# Designing a minibinder against a bacterial DUF433 domain-containing protein

The target is a DUF433 domain-containing protein from bacteria.

Target sequence: METVISDHIEITTGVCGGKPRVAGHRIKVQDIVIWHERLGMSPDEIVSTHPSISLADVYAALAYYHDHLLEIRAQIQADETFAAQMKSQTPSLVQQRLSSSPANNNQVPPG

Starting binder sequence: RSLIEIAKNLKGPGSQEQRNSLHDLDEWLAERPDLKEEKKEFDKLFDEYDNASYSGKPAVFIKISQFILRLLQ

Computed backbone of the complex, before any changes:
């Protein structure tokens, strides 16, 4: 069910897992909520970091969040639970290669 | 933000830090018209990742990791 801010926020089956997002972008409402509410980024800082979206998009996402608090918080919690499970199982391949063998990732180190 | 910095911050699947790095890469590619085909490939991978079930996300993250490593060459 769309909110009154439908011009900025979309829910589309098959896009962003069907989660609320900035229209035309794959930035989800929950992304903006985490950046603003948890990381303390101002709307201006969010737009500076992600210049493809507008201040209006950011304020619309925050308004959507406040109209759908339980839904968005549950989505964030589900992702955090999954991430915690994966952190214990699967470290990042890119970070492993960049950290363990900066000169050559394709060779077994001596010793 | 450089490609190497984006790659160094790529965390394991599911974390918000990993997702932030994917957004940074999306913006980095969008600013580079000479990488238009790479942007299209990444768009498909990002969509695949977002639409995958939680159990399917690690396999797609491996594809994204391989894409980033190719891009760094």
């Amino acid at each position: 069910m769309e909110t009154v801010i439908s011009d900025h926020i979309e829910i589309t089956t098959g896009v962003c897992g069907g989660k609320p997002r900035v229209a035309g972008h794959r930035i989800k409402v929950q992304d903006i909520v985490i950046w603003h509410e948890r990381l303390g980024m101002s709307p201006d800082e969010i737009v500076s970091t992600h210049p493809s979206i507008s201040l209006a998009d950011v304020y619309a996402a925050l308004a959507y969040y406040h109209d759908h608090l339980l839904e968005i918080r549950a989505q964030i919690q589900a992702d955090e639970t999954f991430a915690a499970q994966m952190k214990s199982q699967t470290p990042s391949l890119v970070q492993q290669r960049l950290s363990s063998s900066p000169a050559n990732n394709n060779q077994v180190p001596p010793g | 933000r450089s490609l190497i910095e984006i790659a160094k911050n790529l965390k394991g699947p599911g974390s918000q830090e990993q997702r932030n790095s994917l957004h940074d890469l999306d913006e980095w590619l969008a600013e580079r018209p000479d990488l238009k085909e790479e942007k299209k490939e990444f768009d498909k991978l990002f969509d695949e990742y977002d639409n995958a079930s939680y159990s399917g996300k690690p396999a797609v993250f491996i594809k994204i990791s391989q894409f980033i490593l190719r891009l760094l060459q």

Every structure and effect on binding here is a computed prediction, presumably a reasonable guess, and none has been measured.

## The binder's second and fourth helices

Trial 1. Does Y54A disrupt the binder's association with the target?

Prediction: Yes, association is disrupted. Tyr54, on the binder's fourth helix, lies against the target's Ala78, Asp79 and Phe82, and hydrogen bonds to both the side chain and the backbone of Asp79. Alanine keeps only the contact with Phe82, which the binder's Pro58 no longer reaches. Tyrosine probably suits this patch because it combines a broad ring for packing with a polar tip. The starting design remains the current lead.

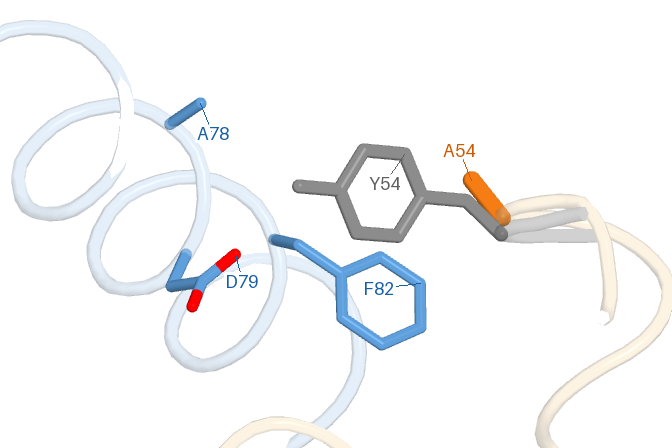
Y54A is shown with the old side chain in gray, the new one in orange, and the target's Ala78, Asp79 and Phe82 in blue. Only one of the repeated predictions is pictured each time, with dashes for its possible hydrogen bonds; only those that persist from model to model count as bonds in the text.

Trial 2. Does the N20L variant outperform the current lead at binding?

Prediction: No, they perform alike. Asn20, on the binder's second helix, rests against the target's Trp35 and hydrogen bonds to it. Leucine keeps the contact but cannot make the bond. Elsewhere, the binder's Gln16 loses its hydrogen bond to the target's Asp31, while the binder's Asp43 gains a backbone bond to the target's Arg26. The gains and losses may cancel, and Asn20 stays.

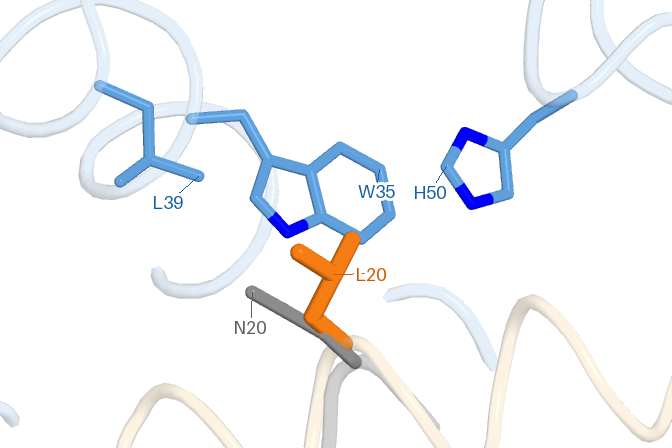
N20L is shown beside the target's Trp35, Leu39 and His50.

Trial 3. Is this binder improved by Y54A/L69K?

Prediction: It appears not; binding worsens greatly. In the current lead, Tyr54 meets the target around Asp79, and Leu69, farther along the fourth helix, leans on the target's Val94 and Arg97. The variant cannot be placed reliably on the target. Since Y54A alone costs less, L69K seems to add harm, plausibly by putting a positive charge beside a nonpolar valine and a positive arginine. Neither change is kept.

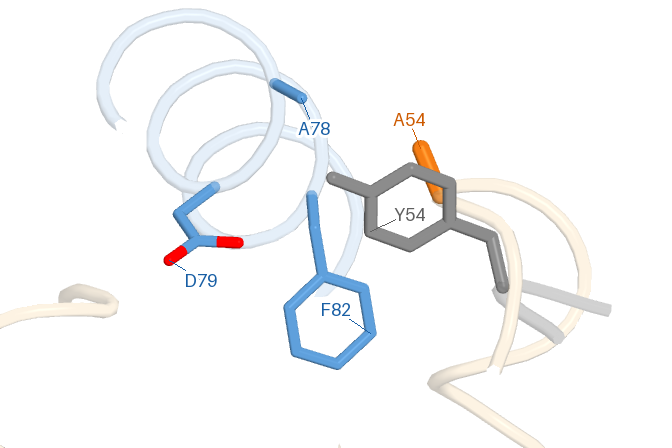
The Y54A change of this pair is shown with the target's Ala78, Asp79 and Phe82.

Trial 4. Does F61I weaken or strengthen binding to the target?

Prediction: It weakens binding. Phe61, on the binder's fourth helix, only grazes the target's Ser92, yet with isoleucine the binder's position becomes uncertain. So light a contact does not explain the result, though the ring may help support the binder's own fold. Phe61 stays.

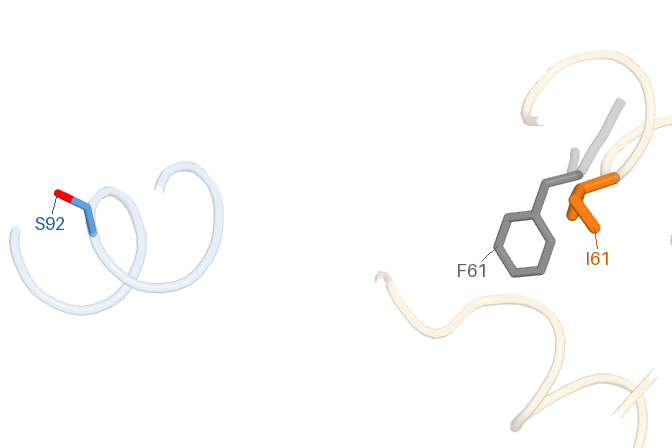
F61I is shown near the target's Ser92.

## The second helix and the loop before it

Trial 5. Does R19L/H23F disrupt the binder's association with the target?

Prediction: No, association is promoted. Both positions lie on the binder's second helix. Arg19 forms a salt bridge with the target's Asp31 and hydrogen bonds to the backbone of its Arg26, but also sits against its like-charged Lys28. Leucine gives up both the bonds and the repulsion, and hardly reaches the target.

The binder's His23 nestles among the target's Arg26, Ile27 and Trp35 and hydrogen bonds to Asp31. Phenylalanine fits against the same residues without that bond. Less repulsion or better nonpolar packing could account for the gain, and this trial cannot separate them. The variant becomes the current lead.

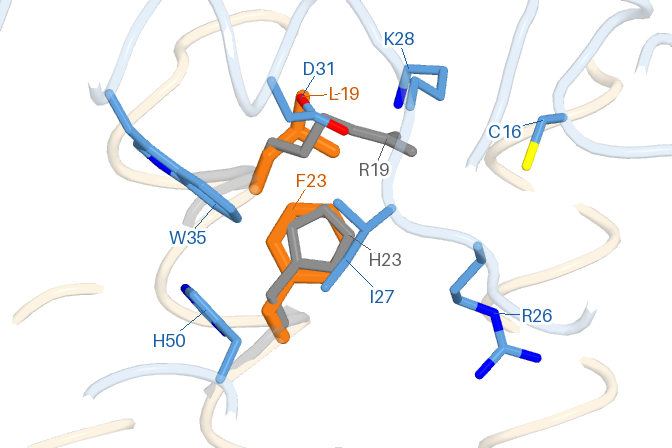
R19L/H23F is shown with target residues including Arg26, Ile27, Lys28, Asp31 and Trp35.

Trial 6. Does the L10Q variant outperform the current lead at binding?

Prediction: Yes, it outperforms the lead. Leu10, in the loop after the binder's first helix, touches the target's Val94 and makes backbone hydrogen bonds to Ser92 and Gln95. Glutamine keeps the Val94 contact and the Gln95 bond but drops the Ser92 bond, and the binder's Pro13 parts from the target's Phe82. These contacts do not explain the gain. L10Q is carried forward.

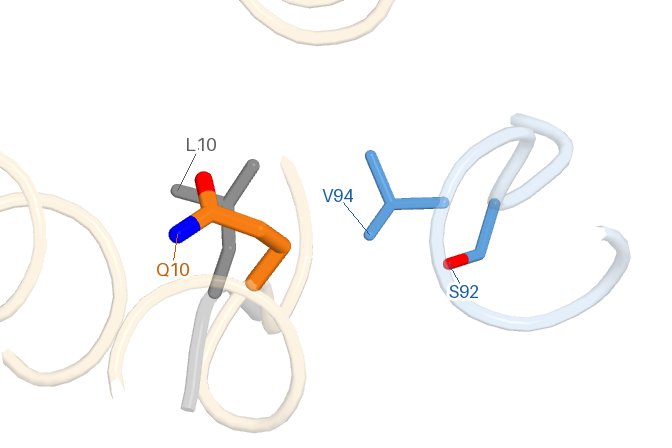
L10Q is shown beside the target's Ser92 and Val94.

Trial 7. Is this binder improved by L19Q/F23H?

Prediction: It appears not; binding worsens. Where the binder's Leu19 only skims the surface, Gln19 hydrogen bonds to the target's Lys28. The binder's restored His23 bonds to the target's Asp31 and lies against Ile27, Trp35 and His50, but lacks phenylalanine's contact with Arg26. The binder's Asp43 also loses its backbone bond to that arginine. New hydrogen bonds evidently need not pay off, although either change could be responsible here. The current lead is unchanged.

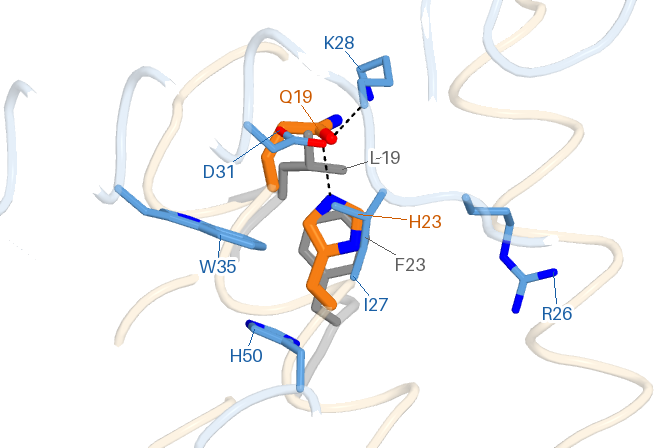
L19Q/F23H is shown with the target's Arg26, Ile27, Lys28, Asp31, Trp35 and His50.

Trial 8. Does L19Q alone weaken or strengthen binding to the target?

Prediction: It strengthens binding. Like leucine, the binder's Gln19 only brushes the target's Lys28 and Asp31, so no new contact accounts for the gain. A neutral, polar side chain may suit these charged neighbors better than a greasy one, without bringing arginine's positive charge. L19Q joins the current lead.

This variant differs from that of trial 7 only at binder position 23, so with Gln19 present, the predictions favor phenylalanine there over histidine.

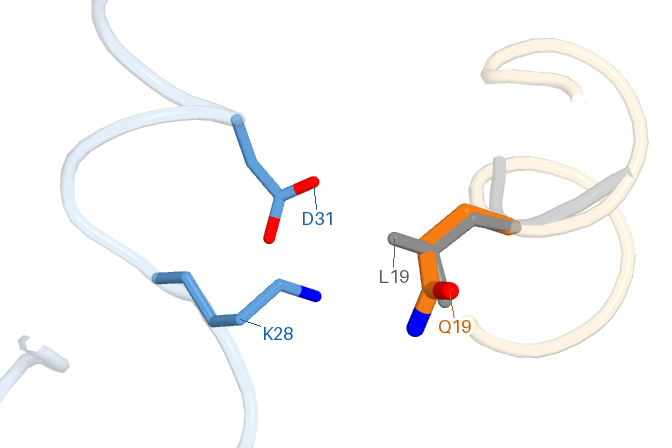
L19Q is shown near the target's Lys28 and Asp31.

## Around the target's Phe82 and Arg26

Trial 9. Does K57V disrupt the binder's association with the target?

Prediction: No, association is essentially unaffected. Lys57, on the binder's fourth helix, rests on the target's Phe82, and valine does the same. The ring seems to need only some hydrocarbon from this position, which either side chain can supply. Lys57 stays.

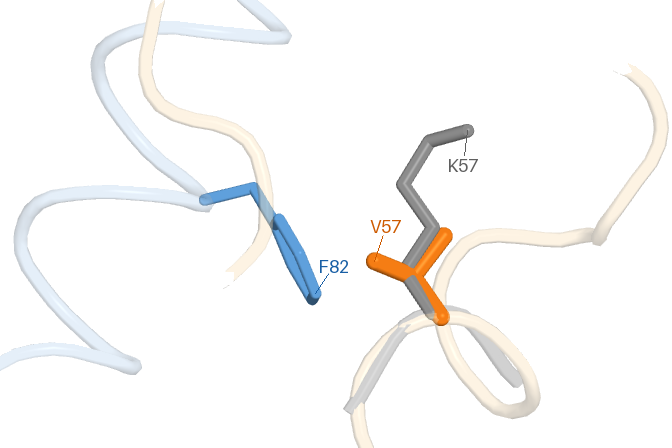
K57V is shown beside the target's Phe82.

Trial 10. Does the D47K variant outperform the current lead at binding?

Prediction: No, it underperforms by a wide margin. Asp47, on the binder's third helix, forms a salt bridge with the target's Arg26, as do the binder's Asp26 and Asp43. With lysine, no trustworthy arrangement of the complex emerges. Reversing the charge probably turns attraction into repulsion, and the change is dropped.

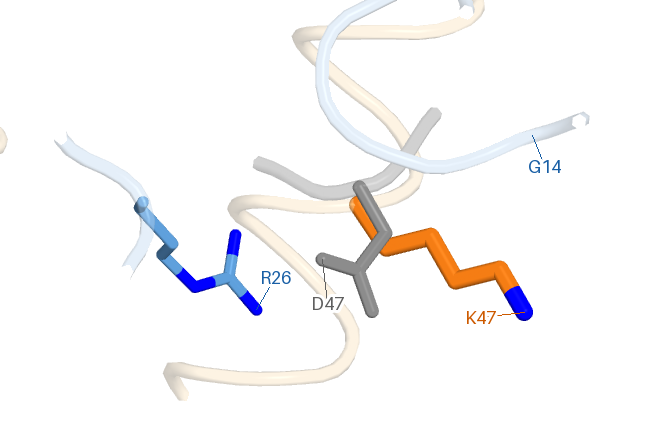
D47K is shown with the target's Gly14 and Arg26.

Trial 11. Is this binder improved by F46R?

Prediction: It appears not; binding worsens sharply. Phe46, also on the binder's third helix, presses against the target's Arg26. An arginine in its place still makes contact, but brings like charges together. Even a new salt bridge from the binder's Asp50 to the target's Arg26 does not compensate. Aromatic rings pair well with arginine side chains, which probably makes Phe46 the better partner, and it stays.

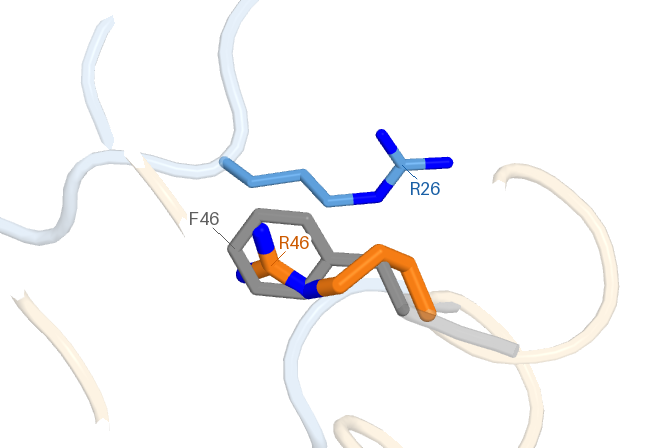
F46R is shown beside the target's Arg26.

Trial 12. Does D47T weaken or strengthen binding to the target?

Prediction: It weakens binding greatly. Threonine replaces the salt bridge between the binder's Asp47 and the target's Arg26 with a hydrogen bond. The binder's Asp26 also loses its bridge to that arginine, although Asp50 gains one. Farther away, the binder's Lys8 and Pro13 lose their respective links to the target's Gln95 and Thr90. Since both a positive and a neutral replacement fare badly, the negative charge at position 47 appears to matter. Asp47 is retained.

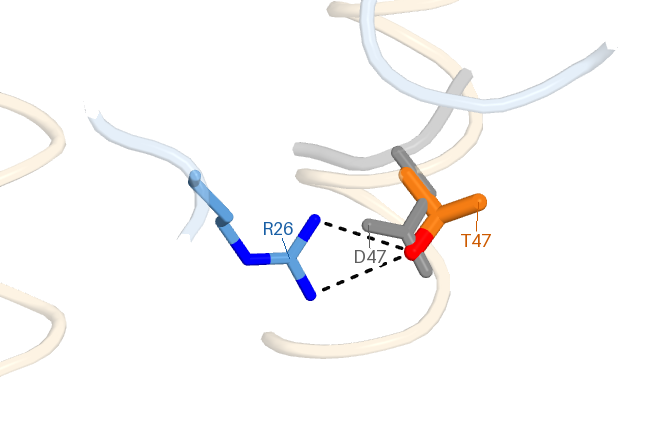
D47T is shown beside the target's Arg26.

Trial 13. Does F23D/Y54K disrupt the binder's association with the target?

Prediction: Yes, association is severely disrupted. The binder gives up the Phe23 ring that lies among the target's Arg26, Ile27, Asp31 and Trp35, and the Tyr54 ring that covers the target's Ala78, Asp79 and Phe82. The resulting complex is too uncertain for new contacts to be read. Charged side chains are probably poor substitutes for this aromatic packing, but the harm cannot be divided between the changes. Both are dropped.

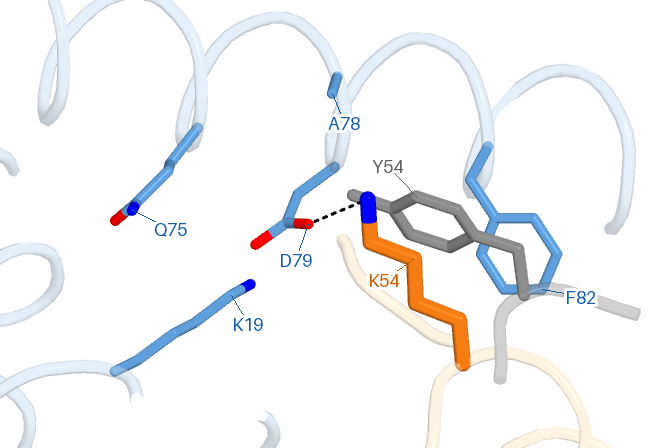
The Y54K change of this pair is shown with the target's Lys19, Gln75, Ala78, Asp79 and Phe82.

Trial 14. Does the S15I variant outperform the current lead at binding?

Prediction: No, it falls far short. Ser15, in the binder's loop just before the second helix, has only a glancing contact with the target's Ala83. With isoleucine, the binder has no dependable placement. The contacts do not explain so large a loss, though a bulky, branched side chain might crowd the site or distort the loop. Ser15 stays.

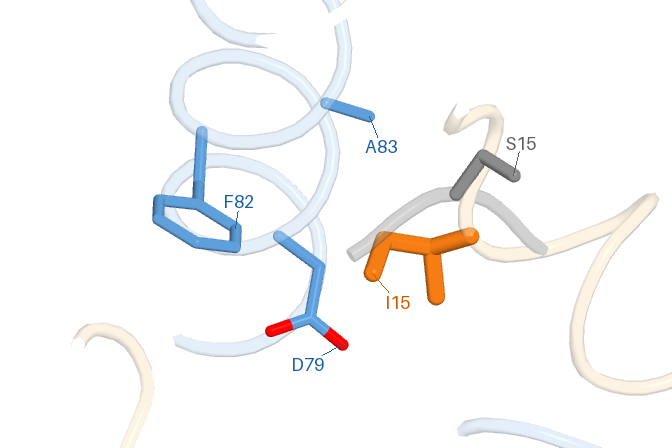
S15I is shown near the target's Asp79, Phe82 and Ala83.

## Along the target's Ser92 to Leu98

Trial 15. Is this binder improved by K8I?

Prediction: It appears not; little changes. Lys8, on the binder's first helix, hydrogen bonds through its backbone to the target's Gln95, and isoleucine preserves that bond. The swap is presumably tolerated because the interaction does not use the side chain. The current lead keeps Lys8.

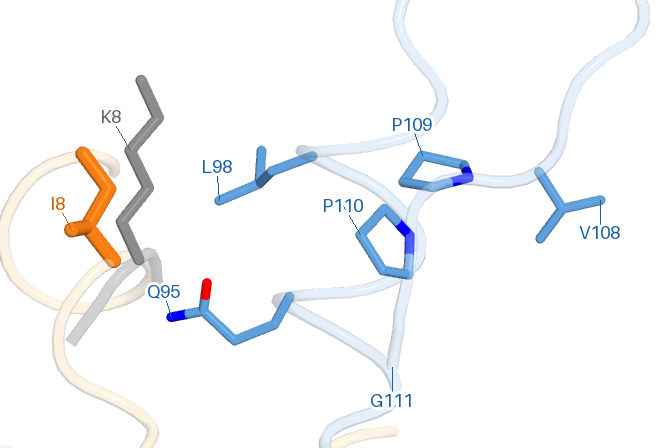
K8I is shown with target residues including Gln95, Leu98 and Val108.

Trial 16. Does Q10H weaken or strengthen binding to the target?

Prediction: Neither; binding is steady. Gln10, in the binder's loop, makes a backbone hydrogen bond to the target's Gln95, whereas histidine has just a faint contact with the target's Ser92. That bond therefore seems dispensable. Together with trial 6, this suggests that a polar side chain may count for more here than any particular contact. Gln10 stays.

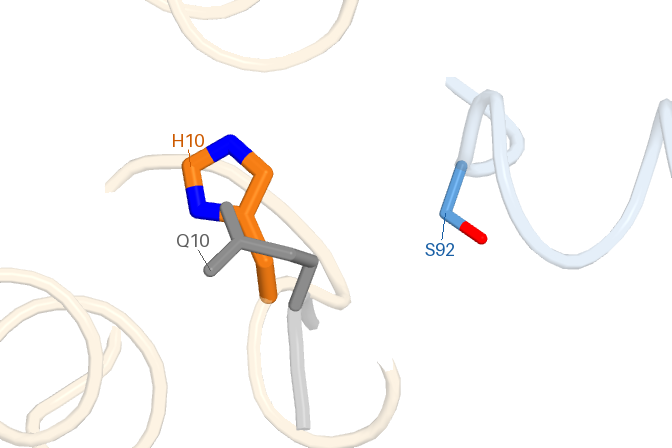
Q10H is shown near the target's Ser92.

Trial 17. Does I68R/L72Y disrupt the binder's association with the target?

Prediction: Yes, association is badly disrupted. On the binder's fourth helix, Ile68 sits against the target's Val94, and Leu72 just reaches the target's Leu98. Neither replacement keeps a stable contact, and the binder shifts. Its Ile4 now meets the target's Arg97, but its Lys8 loses the bond to the target's Gln95, and its Pro13 and Phe61 leave the target's Thr90. Lost nonpolar packing is a plausible cause, though neither change is tested alone. Both are set aside.

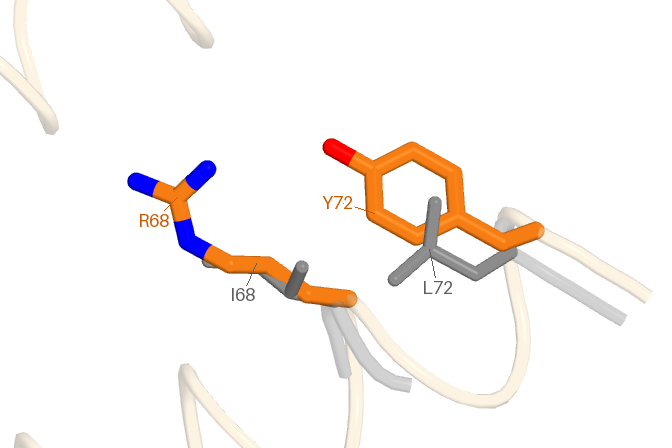
I68R/L72Y is shown with the old binder overlaid on the new pose and no target residue near enough to draw.

## The interface as a whole

The best design overall is the lead from trial 8. It carries L10Q/R19Q/H23F relative to the start and is predicted to bind far better, with a confidently modelled interface.

Final binder sequence: RSLIEIAKNQKGPGSQEQQNSLFDLDEWLAERPDLKEEKKEFDKLFDEYDNASYSGKPAVFIKISQFILRLLQ

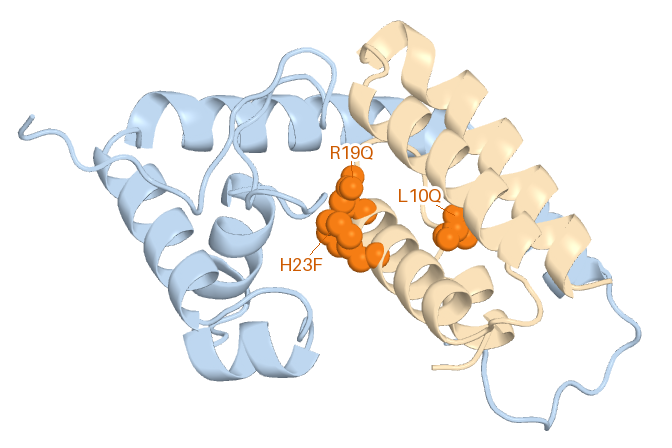
The whole final complex is shown with the target in pale blue, the binder in pale orange, and the L10Q/R19Q/H23F side chains as orange spheres.

The predictions favor a binder that surrounds the target's Arg26 with acidic and aromatic side chains. The binder's Asp26, Asp43 and Asp47 supply the salt bridges, with Asp47 the one directly tested. Its Phe46 and Phe23 supply the rings, and Phe23 also covers the target's Ile27 and Trp35. At the target's Ala78, Asp79 and Phe82, the favored partner is a tyrosine at binder position 54, able both to pack and to hydrogen bond. Around the target's Val94, nonpolar side chains at binder positions 68 and 69 appear preferable, though that evidence comes from paired changes.

Among the binder's lighter contacts, the predictions favor glutamine at 19, glutamine or histidine at 10, serine at 15 and phenylalanine at 61, while positions 8, 20 and 57 tolerate the nonpolar replacements tried. They argue against a positive charge at 46 or 47, loss of the acid at 47, removal of the rings at 23 and 54, charged side chains facing the target's Val94, and isoleucine at binder position 15 or 61.